# Mutating a minibinder against YjcQ

The target is the YjcQ protein of Streptococcus salivarius.

Target sequence: MAKDDYFVILYEIMKYLYSCLKQGKNVEVDQLTAEYFEIPERYWKYIMYNLINDGYVTGAFARKTKSGIAIIDLDSIQITPQGIQYYFDNNFLQSEDSVDPLLINKIKEVFKWK

Starting binder: MSMLEMLRRMKKALKSMMENGASKREIKNLFHFHAEIFNEFLPEYLKTPETEENRRALRLFHEIDRLFNEAARQV

Predicted complex (target, then binder):
């Protein structure tokens, strides 16, 4: 998976937040920005909106405004118990072990994907 | 094929796999295909003005994401 894939970025955010929780460390916002992940701001806001609204993080808020999505109180962000579970489940799904190109090609044929 | 249509088909396939007792390997390989497709559509989708279709696609994406995590636990 590419380093800018949606699930990769999401996983890295969750990994960092879980690490902060376990170590009792304050979150460094500079490690959570669109700039840090080298992705467009609109894409980063979409990811953060999903994390907040699915209940995987707390302390930060996402608001739809006239000018787009605003992320509020990012420095107060914490991973939730649901977020921890999602992080561990997603670690399995993202793993490249047992990924089979022949099986993926068969799936693509079923979906008529070119 | 639109992202919304692709996500509808993905949900149907995933639910069928879960009902038929698909292996963790099969679930993972479907997830990698899902991730590939989603990452191909998403940048273009985000460039367009927000629409009712975009909101429906987002809700469906979250539903599928929850189903994948449930399937990973072999529920």
């Amino acid at each position: 998976m590419a380093k800018d894939d949606y699930f990769v970025i999401l996983y890295e955010i969750m990994k960092y937040l879980y690490s902060c929780l376990k170590q009792g460390k304050n979150v460094e916002v500079d490690q959570l920005t669109a700039e840090y992940f080298e992705i467009p701001e609109r894409y980063w806001k979409y990811i953060m909106y999903n994390l907040i609204n699915d209940g995987y993080v707390t302390g930060a808020f996402a608001r739809k405004t006239k000018s787009g999505i605003a992320i509020i109180d990012l420095d107060s962000i914490q991973i939730t118990p649901q977020g921890i579970q999602y992080y561990f489940d997603n670690n399995f799904l993202q793993s490249e072990d047992s990924v089979d190109p022949l099986l993926i090609n068969k799936i693509k044929e079923v979906f008529k994907w070119k | 094929m639109s992202m919304l249509e692709m996500l509808r088909r993905m949900k149907k396939a995933l639910k069928s796999m879960m009902e038929n007792g698909a292996s963790k390997r099969e679930i993972k390989n479907l997830f990698h295909f899902h991730a590939e497709i989603f990452n191909e559509f998403l940048p273009e989708y985000l460039k367009t003005p927000e629409t009712e279709e975009n909101r429906r696609a987002l809700r469906l994406f979250h539903e599928i994401d929850r189903l994948f995590n449930e399937a990973a636990r072999q529920v």

All structures and effects on binding here are computed estimates, untested by experiment.

## L30Q + F31R + E36M

Q: The parent, meaning the best design so far, is at first the starting binder. Its L30 touches target F111, its F31 lies among target M1, F7, L93 and Q94, and its E36 forms a salt bridge with target K108. How is predicted binding affected by L30Q + F31R + E36M, all in helix 2?

A: Very negatively, so the parent stays. The mutant cannot be placed reliably on the target. Making hydrophobic contact residues polar while removing a salt bridge could explain this, though no mutation can be singled out.

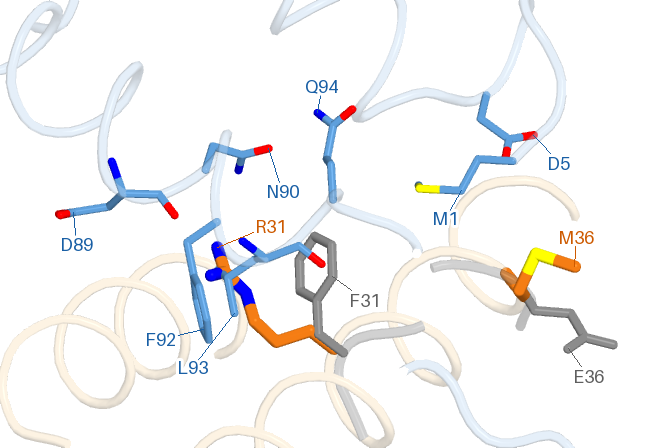
F31R and E36M, laid onto the parent's pose near target M1, F92, L93 and Q94, with old side chains gray, new ones orange and target residues blue. In every panel, a dashed line is a polar contact in that particular model; the text counts only contacts that most of the models share.

## R9A + L30Q + A72Q

Q: Binder R9, in helix 1, hydrogen-bonds to the backbone of target V110 and F111. L30 touches target F111, and A72, in helix 3, meets target F92 and L93. Is predicted binding better after R9A + L30Q + A72Q, or not?

A: It's far worse, and the mutant is dropped. Again no dependable binding arrangement emerges. L30Q is shared with the previous mutant, hinting that an amide suits target F111 poorly, but the other mutations may also contribute.

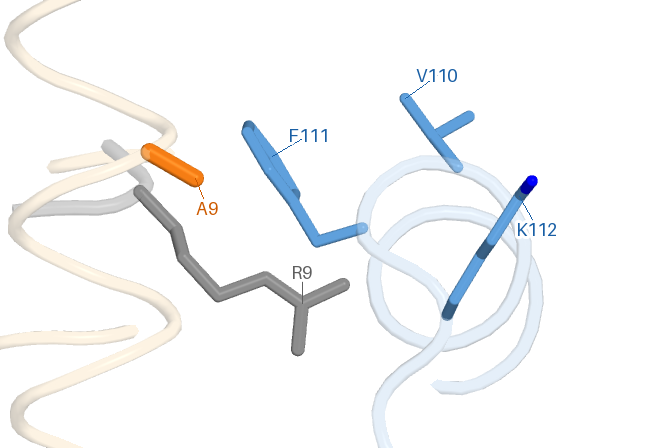
R9A beside target V110, F111 and K112.

## L30F

Q: Binder L30 rests against target F111. Does L30F alone hurt or help predicted binding?

A: It helps, and this mutant becomes the parent. F30 touches target I107 as well as F111, although binder K28 loses its hydrogen bond to the target D97 backbone. The larger ring probably covers this hydrophobic helix face more fully.

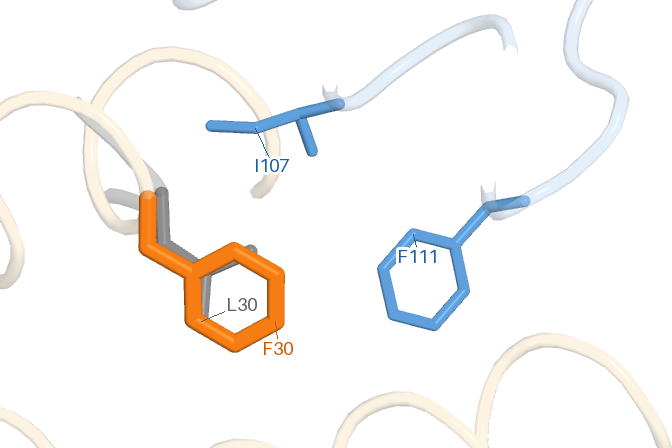
L30F with target I107 and F111.

## I37V + L46F

Q: In binder helix 2, I37 touches target W113, while L46 lies against target Y43 and Y46 and hydrogen-bonds through its backbone to target R42. Is the binder predicted to bind better with I37V + L46F?

A: No, about the same, so neither is kept. V37 still reaches target W113, which gains a hydrogen bond from binder E36, and F46 adds packing against target R42. The mutations may each matter little, or they may cancel.

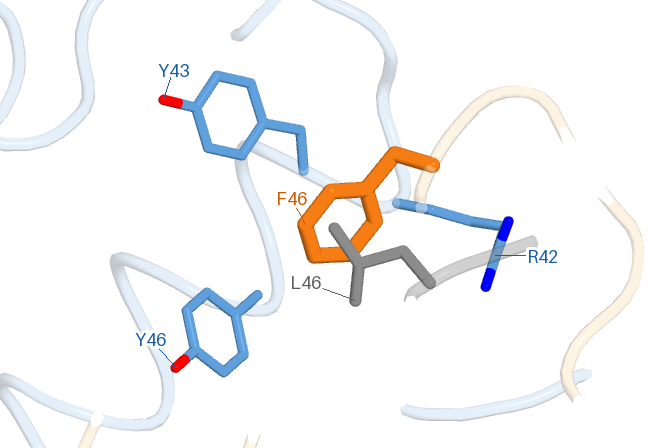
L46F near target R42, Y43 and Y46.

## N29A

Q: Binder N29, in helix 2, hydrogen-bonds to the backbone of target S98 and D100 and touches target V99, L103 and I104. How is modeled binding affected by N29A?

A: Negatively, and the parent stands. A29 retains only the contact with target L103. Alanine has no amide to pair with the exposed backbone of the target loop, which likely accounts for the loss.

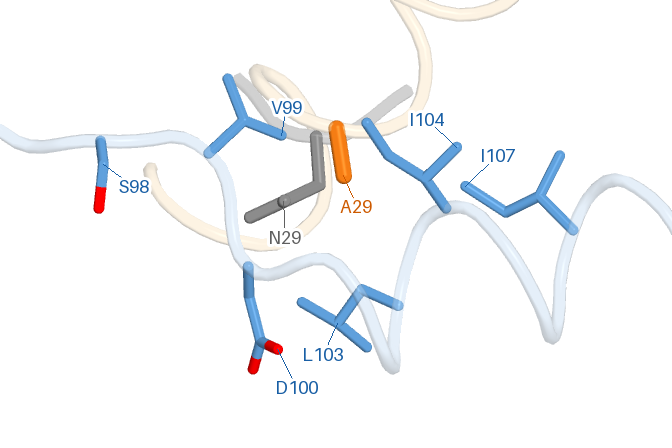
N29A beside target S98, D100, L103 and I104.

## K24R + H34Y

Q: In binder helix 2, K24 rests on target F92 and H34 on target F7. Is binding expected to be better after K24R + H34Y, or not?

A: It's expected to be far worse, so neither is adopted. Those contacts persist, and R24 adds a hydrogen bond to target N91, but binder N29 loses its bond to the target S98 backbone. The bulkier tyrosine might shift the helix, though the contacts hardly explain so large a drop.

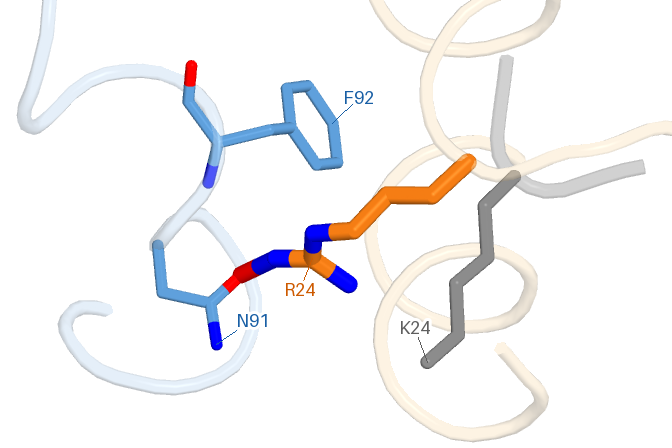
K24R with target N91 and F92.

## M1P + M6L + H34Y

Q: The binder's M1 touches target K112, its M6, in helix 1, meets target F111 and W113, and its H34 meets target F7. Does M1P + M6L + H34Y hurt or help predicted binding?

A: It hurts greatly, and the parent is retained. The modeled complex is too uncertain to read contacts from. H34Y recurs in a large loss and is a suspect, but replacing the flexible methionines could also be costly.

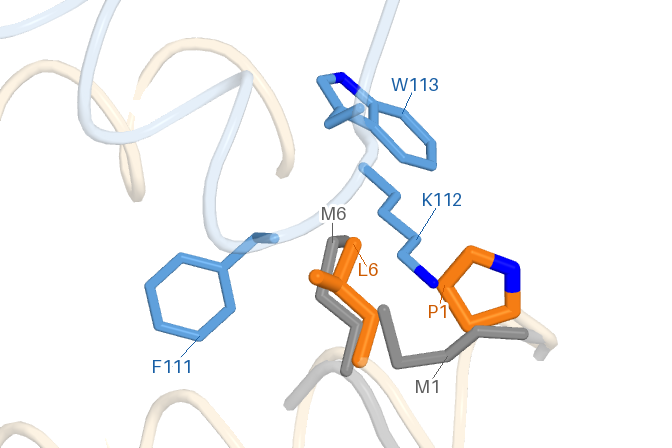
M6L and M1P near target F111, K112 and W113.

## I37V + T48G + N69S

Q: Binder I37 touches target W113, T48 sits in a loop without lasting target contact, and N69, in helix 3, meets target Y86 and D89. Is the binder predicted to bind better with I37V + T48G + N69S?

A: Yes, better, and all three pass into the new parent. V37 stays on target W113, which gains a hydrogen bond from binder E36. S69 touches only target D89, and G48 makes no stable contact. That new bond also accompanies I37V + L46F, so valine may give the tryptophan room to settle, but the credit cannot be assigned.

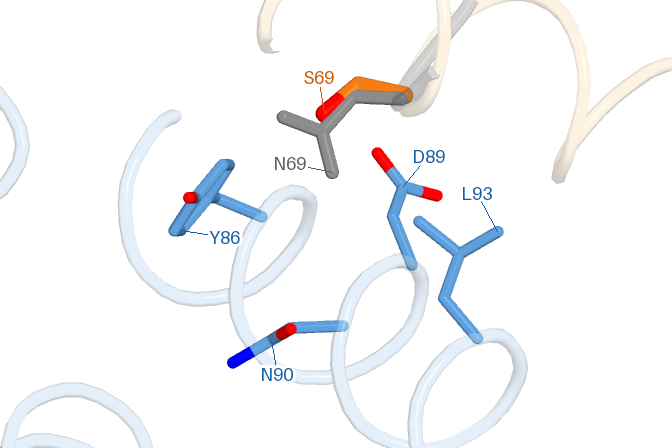
N69S beside target Y86, D89, N90 and L93.

## F30L + S69N

Q: Binder F30 covers target I107 and F111, and S69 touches target D89. How is predicted binding affected by F30L + S69N, which restores the starting residues?

A: Negatively, so F30 and S69 remain. L30 only grazes target I107 and F111, N69 regains target Y86, and binder E36 loses its bond to target W113. Since L30F is favorable alone, losing the ring is the likeliest cause.

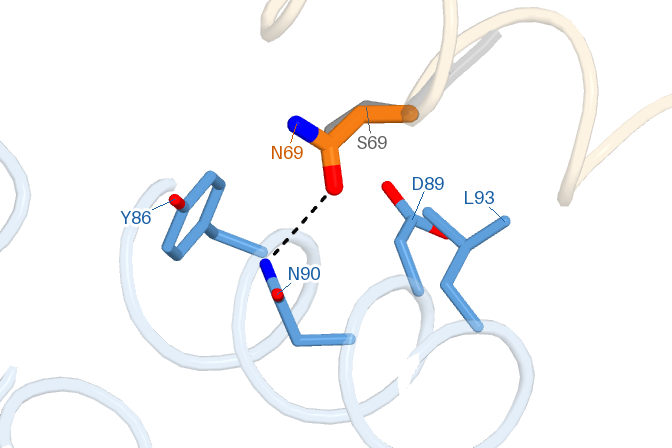
S69N beside target Y86, D89, N90 and L93.

## H32R + A35S

Q: In binder helix 2, H32 touches target M1, Q94 and V99 and hydrogen-bonds to the target L93 backbone, while A35 meets target F7. Is computed binding better after H32R + A35S, or not?

A: Better, yes, and this becomes the parent. R32 lies against target M1, V99 and I104 and bonds to the target Q94 backbone, while S35 stays on target F7. Arginine's long chain may supply packing while its tip bonds to backbone, though serine's share is unknown.

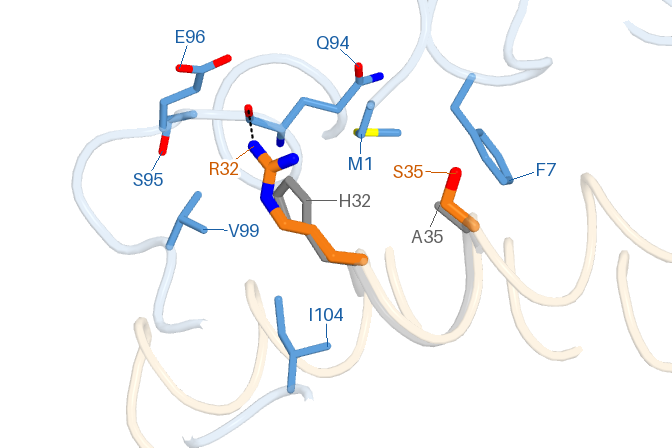
H32R and A35S among target M1, F7, Q94, V99 and I104.

## N29A + H34Y + L46F

Q: Binder N29 bonds to the backbone of target S98 and D100, H34 touches target F7, and L46 lies against target Y43 and Y46. Does N29A + H34Y + L46F hurt or help modeled binding?

A: It hurts, and none is carried forward. A29 keeps only target L103, Y34 stays on target F7, and F46 adds packing against target R42. The lost backbone bonds probably contribute, as with N29A alone.

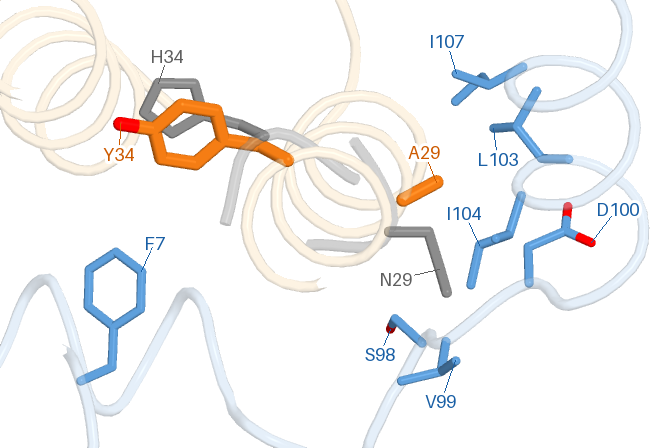
N29A and H34Y with target F7, S98, D100 and L103.

## L46F

Q: Binder L46 touches target Y43 and Y46, and its backbone bonds to target R42. Is the binder expected to bind better with L46F alone?

A: No, worse, so leucine stays. F46 keeps these contacts and adds packing against target R42, so the contacts do not explain the loss. The rigid ring may fit less comfortably, a cost that I37V perhaps masks in the earlier pairing.

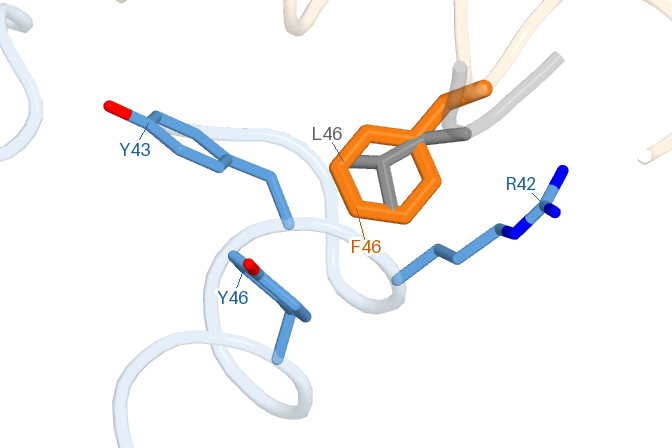
L46F against target R42, Y43 and Y46.

## N29L + V75W

Q: Binder N29 bonds to the target backbone at S98 and D100, and the binder's last residue, V75, touches target F92. How is predicted binding affected by N29L + V75W?

A: Very negatively, and the parent is unchanged. W75 reaches target F92 and L93, while L29 touches target L103 and I104 without the backbone bonds. Binder R25 also loses its salt bridge to target D100, and binder R32 its bond to target Q94. Leucine may unsettle this polar network, although tryptophan could share the blame.

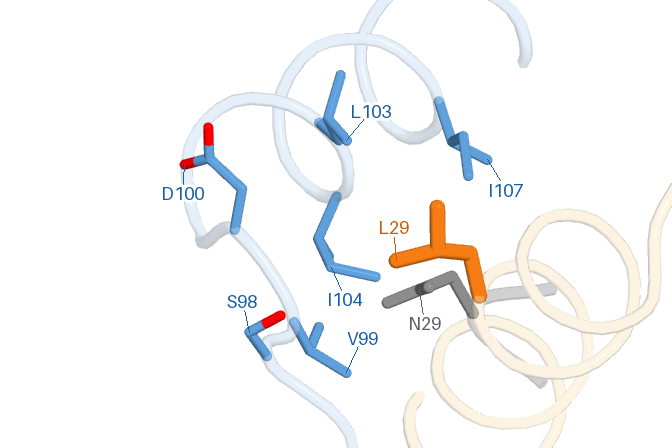
N29L near target S98, D100, L103 and I104.

## A13F + K24R + N29A

Q: Binder A13, in helix 1, just brushes target F111, K24 rests on target F92, and N29 bonds to the backbone of target S98 and D100. Is predicted binding better after A13F + K24R + N29A, or not?

A: Not better, but roughly unchanged, so the parent stays. F13 settles against target F111, R24 remains on target F92, and A29 keeps only target L103. New packing, perhaps from F13, may offset the cost of N29A.

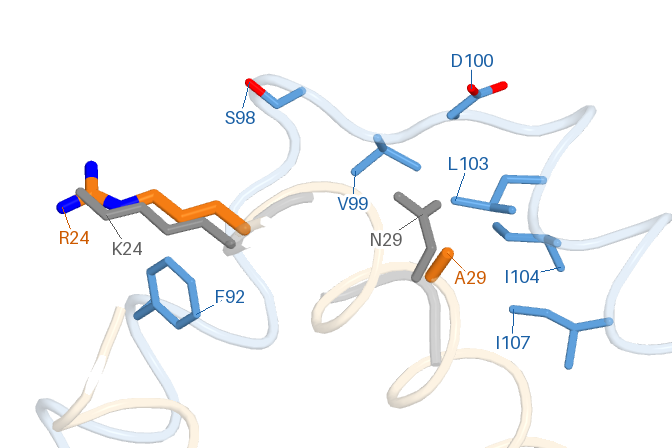
N29A and K24R with target F92, S98, D100 and L103.

## K28L + E36S + E40Y

Q: In binder helix 2, K28, E36 and E40 form salt bridges with target D97, K108 and K114, respectively. K28 also hydrogen-bonds to target S95, and the glutamates contact target W113. Does K28L + E36S + E40Y hurt or help computed binding?

A: It hurts badly, and the mutant is set aside. No trustworthy placement on the target is found. Charge pairing probably helps position the helix, though the bridges cannot be weighed separately.

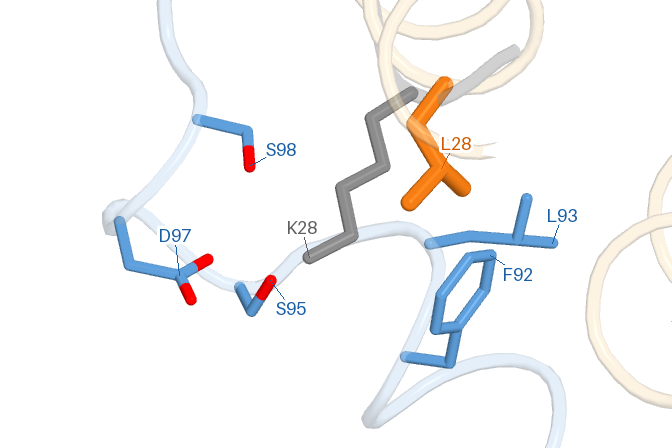
K28L, laid onto the parent's pose, near target F92, S95 and D97.

## K28Y + L42M

Q: Besides bonding to target S95 and D97, binder K28 touches target F92, L93 and S98. Farther along helix 2, L42 nestles among target Y6, Y43 and Y46. Is the binder predicted to bind better with K28Y + L42M?

A: No, far worse, so neither is kept. Y28 preserves the packing but loses the polar bonds, and M42 touches only target Y43. The missing charge and the looser fit among the tyrosines are both plausible causes.

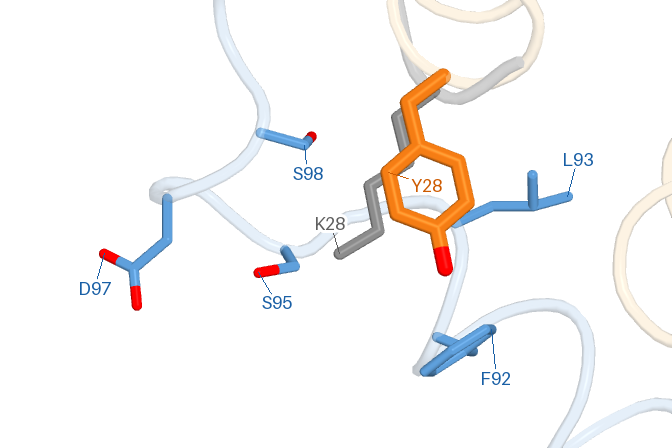
K28Y beside target F92, L93, S95, D97 and S98.

## R9K

Q: Binder R9 lies against target F111 and hydrogen-bonds to the target V110 backbone. How is predicted binding affected by R9K?

A: It isn't, really, and R9 stays. K9 loses the hydrogen bond but still touches target F111. That bond seems dispensable when a long, positively charged side chain remains.

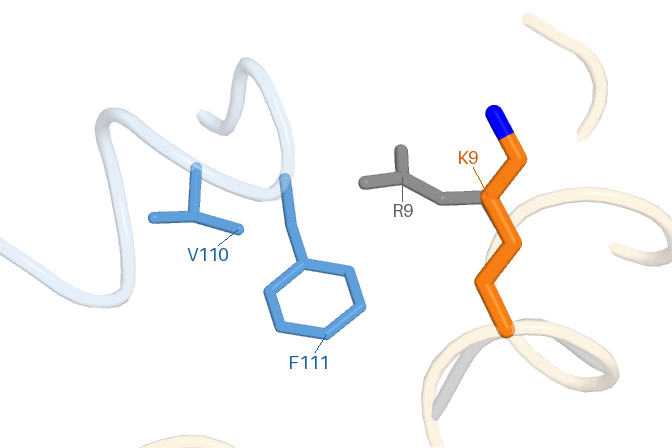
R9K with target V110 and F111.

## A13F + D65M

Q: Binder A13 scarcely reaches target F111. D65, in helix 3, touches target F7 and Y86 and hydrogen-bonds to the latter. Is modeled binding better after A13F + D65M, or not?

A: It's far worse, and the parent stands. F13 meets target F111, while M65 touches target Y6 and F7 but loses Y86. Binder L42 also loses target Y6. Because A13F appears in an earlier neutral mutant, suspicion falls on D65M, which removes a good partner for the tyrosine hydroxyl.

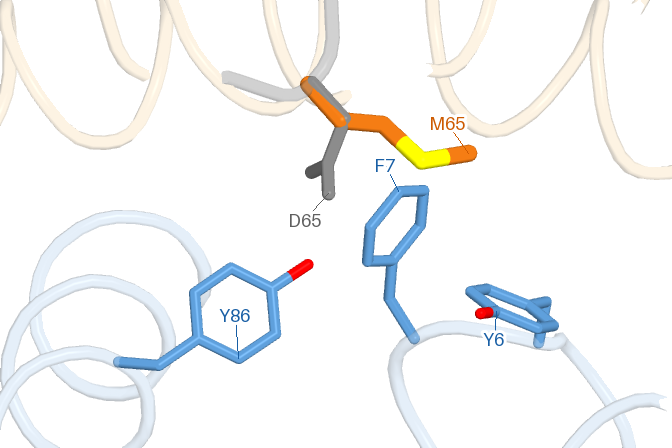
D65M among target Y6, F7 and Y86.

## L30F + H32R + A35S + I37V + T48G + N69S

The best design overall carries these mutations. It is predicted to bind far better than the starting binder, and its interface is modeled with confidence.

Final binder: MSMLEMLRRMKKALKSMMENGASKREIKNFFRFHSEVFNEFLPEYLKGPETEENRRALRLFHEIDRLFSEAARQV

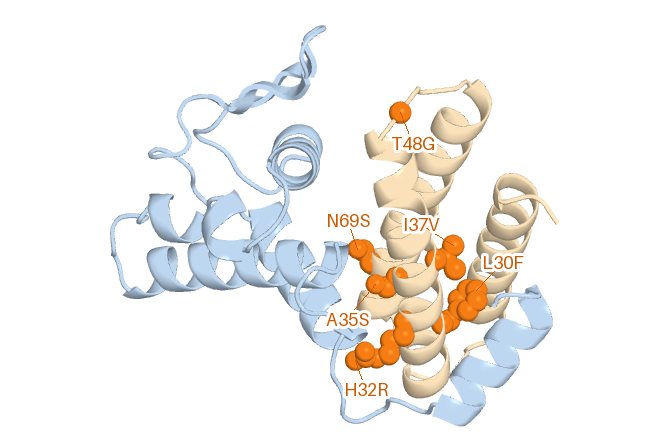
The whole final complex, with the target pale blue, the binder pale orange and side chains that differ from the start as orange spheres.

## What YjcQ wants from a binder

The predictions favor an interface carried mainly by binder helix 2, with hydrophobic side chains sized to each patch. Phenylalanine at binder position 30, against target I107 and F111, is the only gain traced to a single mutation. The final model also places binder F31 on target F7 and L93, F33 and V37 on target W113, and L42 and L46 among the target's tyrosines.

Along the target loop from S95 to D100, the predictions favor polar partners: asparagine at binder position 29 for backbone bonds and, less certainly, lysine at 28 and arginine at 32. They also lean toward acids at binder positions 36 and 40, facing target lysines, and aspartate at 65, facing target Y86. Binder R32 with S35, and V37 with G48 and S69, are supported only as groups, while position 9 accepts lysine or arginine.

The predictions argue against L46F and against removing the amide of binder N29. L30Q and H34Y appear only in mutants that fare worse, though neither is tested alone. Above all, the modeled results discourage trading well-placed polar bonds for hydrophobic bulk.